A nanobody against a phage tail assembly chaperone-like domain

The surface this nanobody covers on its target, a phage tail assembly chaperone-like domain-containing protein, has two parts. One is a largely helical patch where aromatic side chains lie among charged ones. The other is an exposed strand that offers its backbone for hydrogen bonding, with hydrophobic and basic residues nearby. All structures and binding effects described here come from computation, not measurement.

Target sequence: MARPTQDDFAVFTTRPKISTRDNDESSPTFGQRVVRDFTDAEWDDAKASAQYEIDNWDEAQLGRIRGERDYLLQQSDWAINNDSPLSSADQASVTTWRQELRDLPTSEADVADIVIPACPVSGVVDR

Starting nanobody: QVQLQESGGGLVQPGGSLRLSCAASGTILSPDYVGWYRQAPGKERELVASILKPDTDLYAESVEGRFTISRDNVKNTLYLQMNSLKPEDTAMYYCRDVLLGSWGQGTQVTVSS

Structure prediction before any mutation:
Amino acid sequence: MARPTQDDFAVFTTRPKISTRDNDESSPTFGQRVVRDFTDAEWDDAKASAQYEIDNWDEAQLGRIRGERDYLLQQSDWAINNDSPLSSADQASVTTWRQELRDLPTSEADVADIVIPACPVSGVVDR
Amino acid sequence: QVQLQESGGGLVQPGGSLRLSCAASGTILSPDYVGWYRQAPGKERELVASILKPDTDLYAESVEGRFTISRDNVKNTLYLQMNSLKPEDTAMYYCRDVLLGSWGQGTQVTVSS
């Protein structure tokens, strides 16, 4: 996973356009999408918004990682339940994998280097 | 694991049209900062079109008025409608979701008489 930089965001080099629906019933363009360039102020605001995403990407990425970890743990609870239909070997593999998810180094590692391990047993999670 | 898959490229005559598709799997495409880039032989990859926010689009000056970016959230798919194609549009076209750090593998567009 690569951390985004300004070069990844077109807004830093290219003025955006905005498309809006014309809702004035007396207008010759009523019901159409009309397009105009951003003003300089709007463009500056858009650059600031993109810069905010760059500056806060680590927190956002960490949230995505934690959300995916939590989802995968919830989706795999049945696999290690007392009533699980999985073999003892498969249950052990899933248990090890679930511990890898809990041990993801979200506080120690560079967040860009964190890799969510795939479940080793097919059919346990939907992804 | 996020995967982006481009399709719709091909060989077309000058003045022709193509519609590129980028289907996402493994997650939902980000609502913001998704777009198309292209790379011609011997050149750096460059922006073609991007959705900055809903209803707010960016286009490279060279494609403005000819290309239209759009998305279908039900199909989780990004599109690029390319009209009035020129030989200088010949390139490998890539889909990107900036916030997810994802690129597609590309689809070739060749505009030749």

Residues are numbered sequentially along each chain, without an antibody numbering scheme. On the helical side, binder Y33 in CDR1 and V98 and L99 in CDR3 gather around target F9, while binder R96 forms a salt bridge with target D8. On the strand side, CDR2 residues D55 and D57 pair backbone to backbone with target S19 and K17. Each step modifies the best design so far, called the template, and is compared with it.

Step 1 makes Y33M+D57E, in CDR1 and CDR2, and predicted affinity falls sharply. In the template, the tyrosine rests against target F9 and A50 and hydrogen-bonds to the A50 backbone, while the aspartate pairs with target K17 through its main chain. Methionine has neither ring nor hydroxyl, which may matter, but the variant cannot be placed reliably on the target and the two changes cannot be separated. Both are dropped.

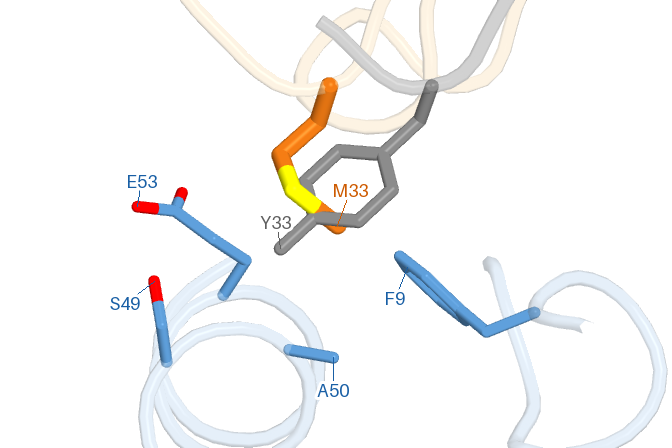
Y33M beside target F9, A50 and E53, with the old side chain gray, the new one orange and target residues blue. The close-ups each come from a single predicted structure, whose polar contacts are dashed; the text goes by what most predictions agree on, which may be fewer bonds.

Step 2, Y33A+L99M, is predicted to be severely damaging. The original leucine lies against target F9 and E53, and its backbone hydrogen-bonds to target W57 and R64. Alanine removes the neighboring ring, so two of the binder's contacts with target F9 are altered at once. No dependable binding mode emerges to show which matters more, and the template stands.

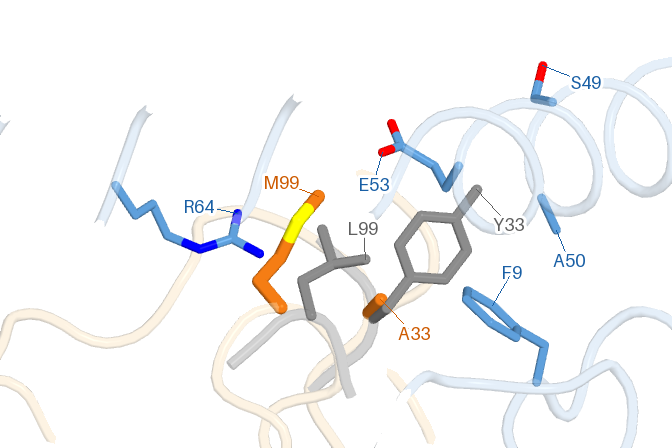
Y33A+L99M overlaid on the template's pose, near target F9, A50, E53 and R64.

In step 3, L99V alone makes predicted affinity decrease steeply. Valine is still hydrophobic, but it is shorter and branches closer to the backbone, so it may fail to reach target F9 and E53 as leucine does. This remains an inference because the variant's placement is uncertain. Leucine stays.

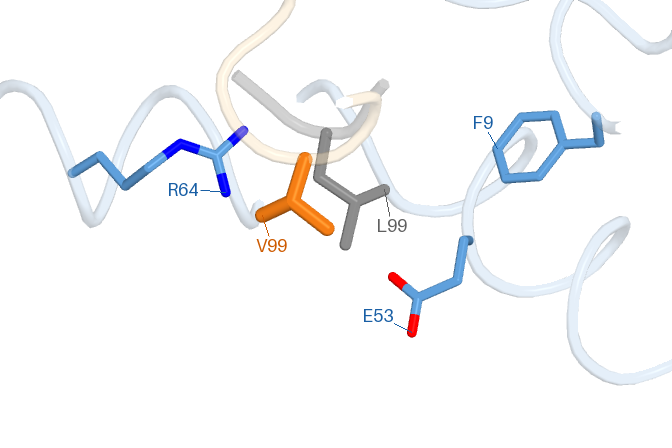
L99V overlaid on the template's pose, with target F9, E53 and R64.

Step 4 combines L99F+G101S in CDR3, and predicted affinity falls a long way. A broad, rigid ring replaces the leucine beside target F9, and serine replaces a glycine that only grazes target M1 and A2. Crowding or lost loop flexibility could be responsible, but the modelled complex is too uncertain to tell. Neither change is kept.

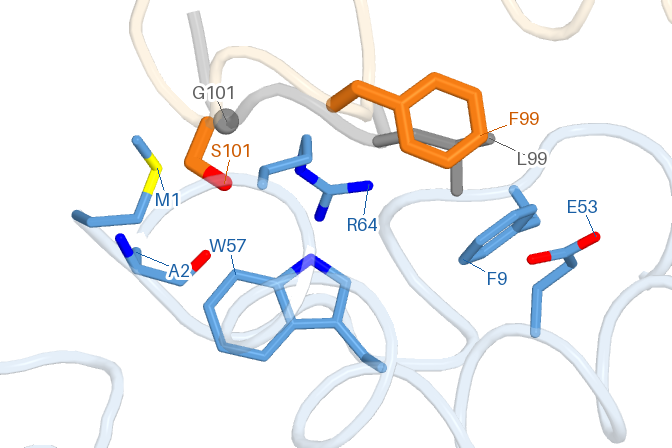
L99F+G101S superimposed on the template's pose, among target M1, A2, F9, E53 and W57.

Step 5 introduces S50D in CDR2, and predicted affinity rises sharply. The serine only brushes target A10 and the aspartate makes no lasting contact, so direct interactions do not explain the gain. The nanobody as a whole shifts: its L52 leaves target V11, P16 and F38, its framework L47 meets target P16, and its D55 backbone hydrogen-bonds to target R33. The aspartate probably acts by favoring this new seating, even though binder D32 now lies near the like charge of target E53. S50D enters the template.

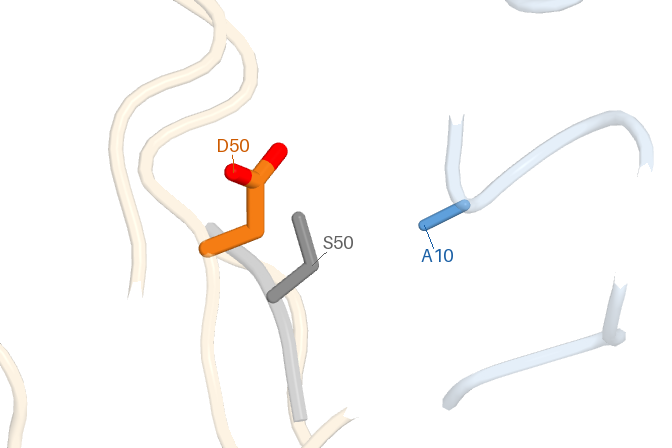
S50D shown with target A10.

With T27N+Y59N in step 6, predicted affinity is essentially unchanged. In CDR1, the threonine has no stable partner and the asparagine only skims target E68. In CDR2, Y59 pairs with the backbone of target K17 in the shifted pose and leans on target S19. Asparagine loses that packing but keeps the hydrogen bond, which needs no particular side chain. Binder L52 also picks up target F38 and A46, perhaps offsetting the loss. The template is retained.

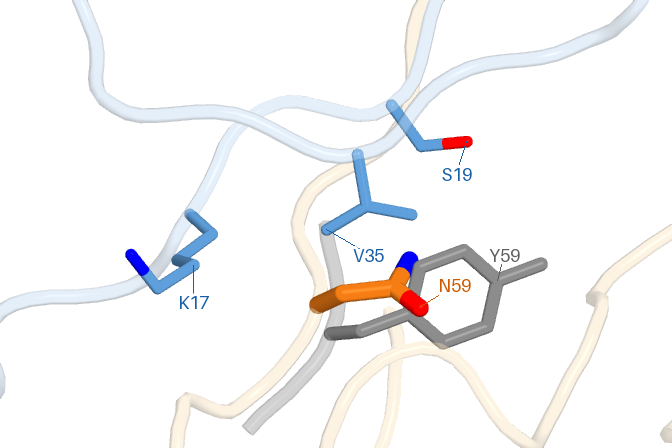
Y59N next to target K17, S19 and V35.

Step 7, G26R+L99M, is predicted to be tolerated, with no clear gain or loss. Where the CDR1 glycine hardly reaches target E68, arginine hydrogen-bonds to the backbone of target I116 and P117 and lies against A118. Methionine trades packing on target F9 for W57, keeping the E53 contact and the backbone bond to W57. Its flexible chain may be a fair substitute for leucine, or the arginine may mask a cost. Neither is carried forward.

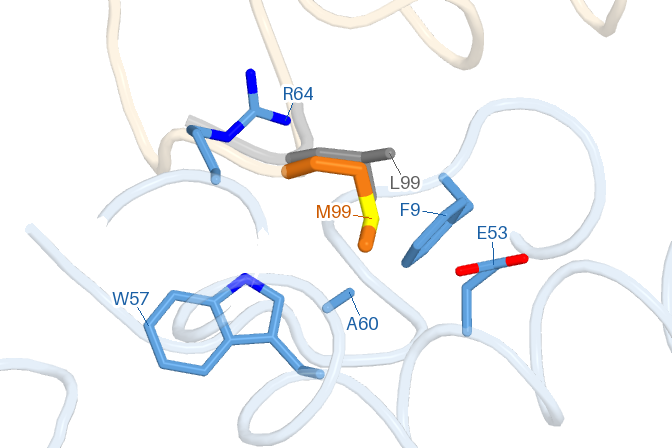
L99M among target F9, E53, W57 and R64.

Step 8 makes Y33N+T56W, and predicted affinity decreases. Asparagine still touches target F9 and hydrogen-bonds to target E53, but gives up both the packing and the backbone bond that tyrosine makes at target A50. In CDR2, tryptophan extends the threonine's contact with target I18 to F38 and E42. The lost tyrosine plausibly outweighs this added surface, although the bulky tryptophan could carry its own penalty. The pair is set aside.

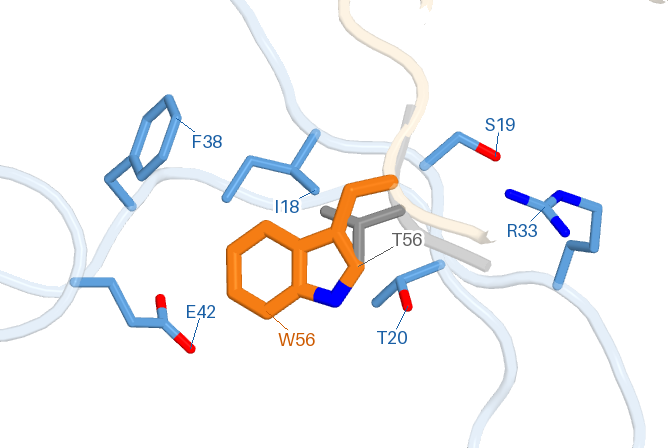
T56W with target I18, T20, F38 and E42.

Step 9, Y33D+D55W, is predicted to be highly damaging. Aspartate puts a negative charge where the ring lay against target F9, A50 and the acidic E53. Tryptophan removes the charge with which binder D55 forms salt bridges to target R21 and R33. Either could spoil the electrostatic match, but there is no trustworthy structure of the complex to confirm it. The template is unchanged.

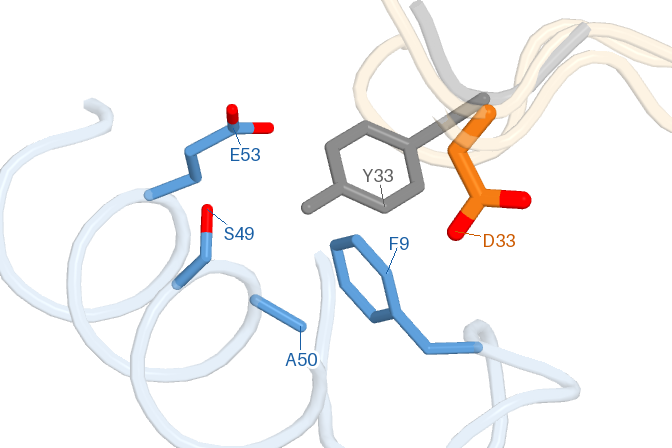
Y33D near target F9, A50 and E53.

In step 10, Y33M is made alone, and predicted affinity falls steeply. The nanobody no longer takes up a well-defined position, and here the loss belongs to one change. Hydrophobicity alone is apparently insufficient: tyrosine offers both a flat face to target F9, A50 and E53 and a hydroxyl for the A50 backbone. The same loss may account for step 1. Tyrosine remains.

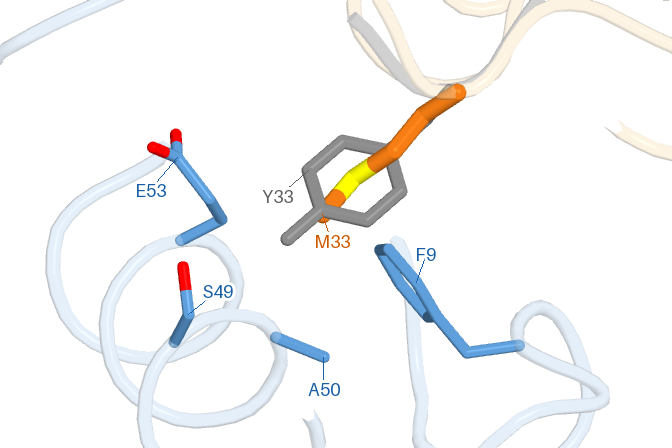
Y33M with target F9, S49, A50 and E53.

Step 11 brings T56I+G101R, and predicted affinity increases. Isoleucine keeps the threonine's branched shape and its contact with target I18, and adds target T20. In CDR3, a glycine with no persistent contact becomes an arginine that lies along target M1, P4, W57 and A112 and hydrogen-bonds to the backbones of M1 and A112. Arginine suits such a site because its long stem can pack while its tip donates bonds to carbonyl oxygens. Its share of the gain is not isolated, and both changes join the template.

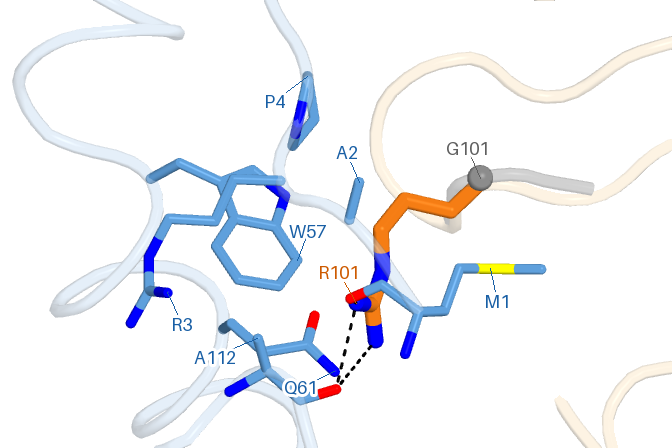
G101R among target M1, P4, W57 and A112.

For step 12, L99F+R101S, predicted affinity decreases greatly. Phenylalanine sits against target W57 and R64, abandoning the leucine's packing on F9 and E53 and its backbone bond to W57. Serine reaches only target A2, in place of the arginine's broad contact. Both CDR3 footholds are disturbed, so either may contribute, and neither change is adopted.

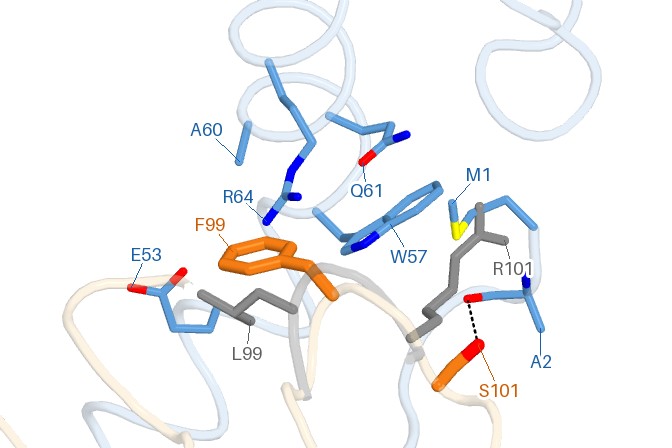
L99F+R101S with target M1, A2, E53, W57 and R64.

Step 13 takes L99F by itself, and it is predicted to be strongly damaging. The ring touches target E53, but the packing on target F9 and the backbone bond to target W57 are lost, as is the bond from binder R96 to the target D8 backbone. A new salt bridge from binder R101 to target D8 does not compensate. Taken with the valine and methionine results, this suggests a site that needs aliphatic reach and accommodates a rigid ring poorly. Leucine is kept.

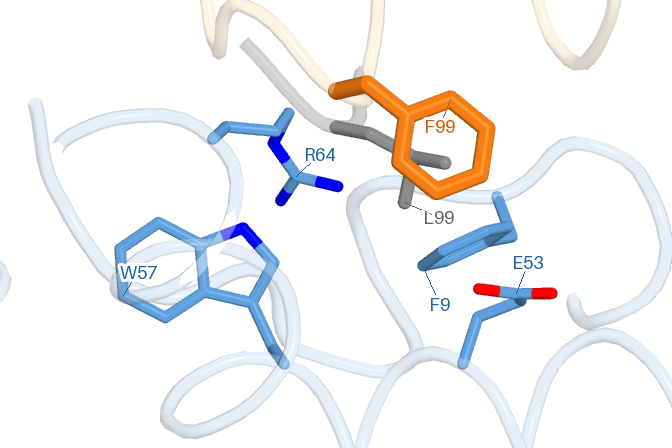
L99F beside target F9, E53, W57 and R64.

Step 14, G26P+I28K in CDR1, is predicted to be advantageous. Proline settles against target R127, which the glycine only grazed, while lysine gives up the isoleucine's contact with that same residue and finds no steady partner. This exchange does little to explain the gain. Proline may stiffen the loop, and lysine may suit an exposed position, but neither is tested alone. Both pass into the template.

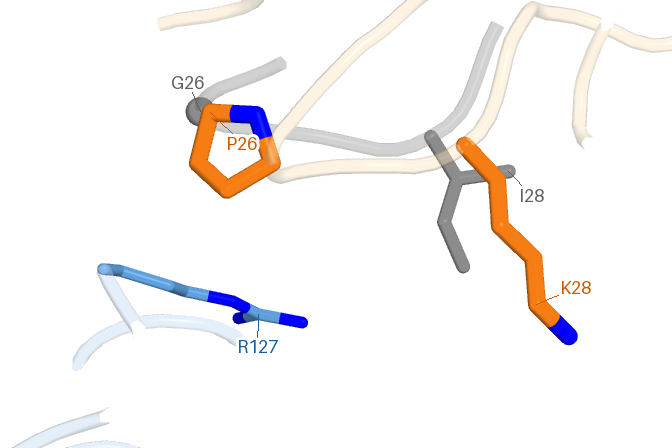
G26P+I28K shown with target R127.

Step 15 makes Y33V+R101W, and predicted affinity falls heavily. Valine cannot reproduce the tyrosine's ring or its side-chain bond to target A50. Tryptophan offers surface for packing but lacks the flexible, charged tip with which arginine bonds to the backbones of target M1, A2 and A112. With no credible pose for the variant, these explanations are tentative. The template holds.

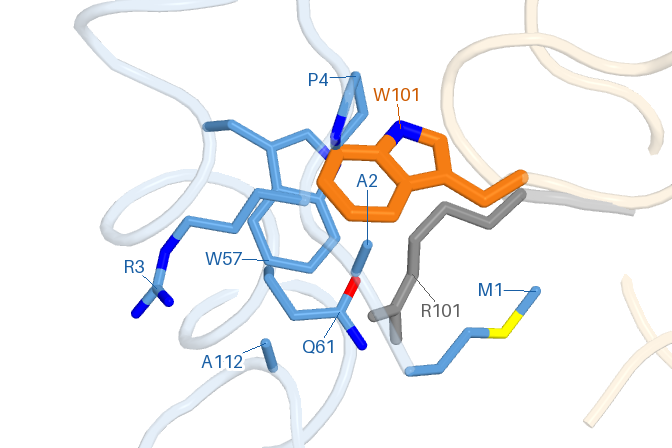
R101W overlaid on the template's pose, among target M1, A2, P4, W57 and A112.

With Y59I+L99E in step 16, predicted affinity decreases sharply. Isoleucine preserves the backbone pairing with target K17 but loses the tyrosine's packing on target S19 and V35. Glutamate gains a salt bridge to target R64, yet leaves target F9 and brings its charge close to target E53. Repulsion and lost hydrophobic contact probably cost more than the new ion pair returns. Both changes are discarded.

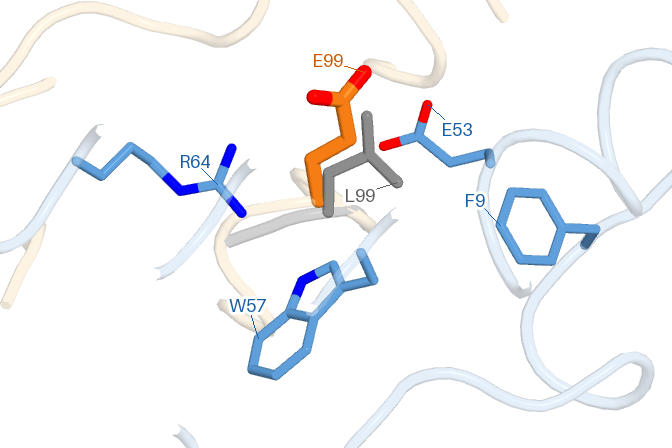
L99E among target F9, E53, W57 and R64.

Step 17, L58I+V98F, is predicted to be very damaging. In CDR2, isoleucine retains the leucine's contacts with target P16 and F38 but misses I18. In CDR3, phenylalanine touches target D8 and F9 as valine does, while neighboring binder L99 loses its hold on F9. The larger ring may displace that neighbor, although the altered branching at binder position 58 could matter too. The template keeps its leucine and valine.

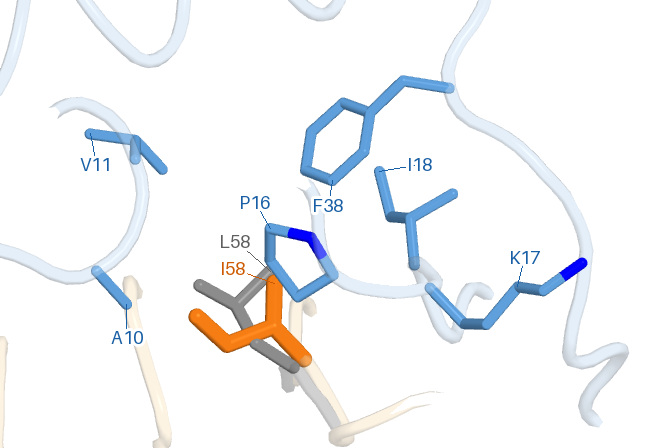
L58I near target P16, I18 and F38.

In step 18, L99Y+R101T, predicted affinity falls far below the template's. Tyrosine hydrogen-bonds to target E53 and lies against E53, W57 and R64, but lacks the leucine's F9 contact and backbone bond to W57. Threonine touches only target M1 and makes none of the arginine's hydrogen bonds. The salt bridge from binder E64 to target K17 also disappears. The result fits a poor tolerance for rings at binder position 99, without isolating it, and the pair is not kept.

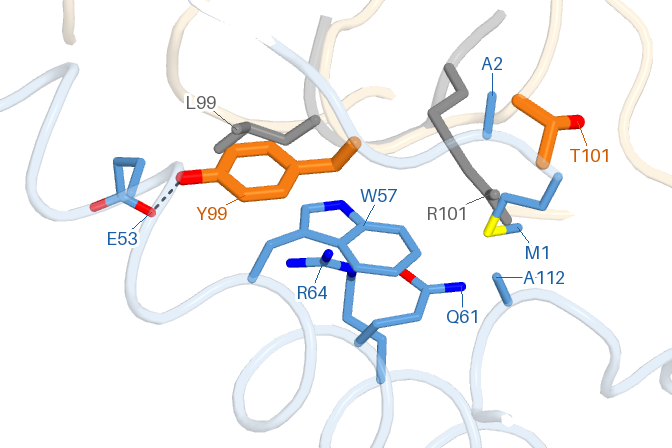
L99Y+R101T with target M1, E53, W57, R64 and A112.

The best design overall is the template formed in step 14. It carries G26P+I28K+S50D+T56I+G101R, its interface is modelled with confidence, and its predicted affinity is far above that of the starting nanobody.

Final nanobody: QVQLQESGGGLVQPGGSLRLSCAASPTKLSPDYVGWYRQAPGKERELVADILKPDIDLYAESVEGRFTISRDNVKNTLYLQMNSLKPEDTAMYYCRDVLLRSWGQGTQVTVSS

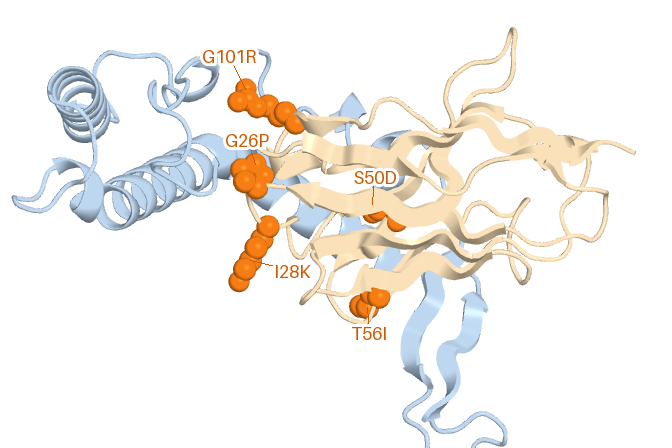
The whole final complex, with the target pale blue, the binder pale orange and side chains that differ from the start as orange spheres.

On the helical side of this target, the predictions favor a close fit around target F9. That means tyrosine at binder position 33, supplying a ring and a hydrogen bond, and leucine at 99, with methionine a possible substitute seen to be tolerated only alongside another change. The favored design also keeps a compact valine at 98 and an arginine at 96 facing target D8. Along the strand, it pairs the backbones of binder D57 and Y59 with target S19 and K17, sets binder L58 against target P16, I18 and F38, and offers acidic side chains to target R33 and K17.

The largest predicted gain comes from aspartate at binder position 50, apparently by reseating the interface. Further gains come in pairs: isoleucine at 56 with a long hydrogen-bond donor, arginine, at 101, and proline at 26 with lysine at 28. The predictions argue most directly against replacing binder Y33 and against a shorter or aromatic side chain at 99. On the weaker evidence of paired changes, they also disfavor negative charge at binder positions 33 and 99, extra bulk at 98, and giving up the arginine at 101.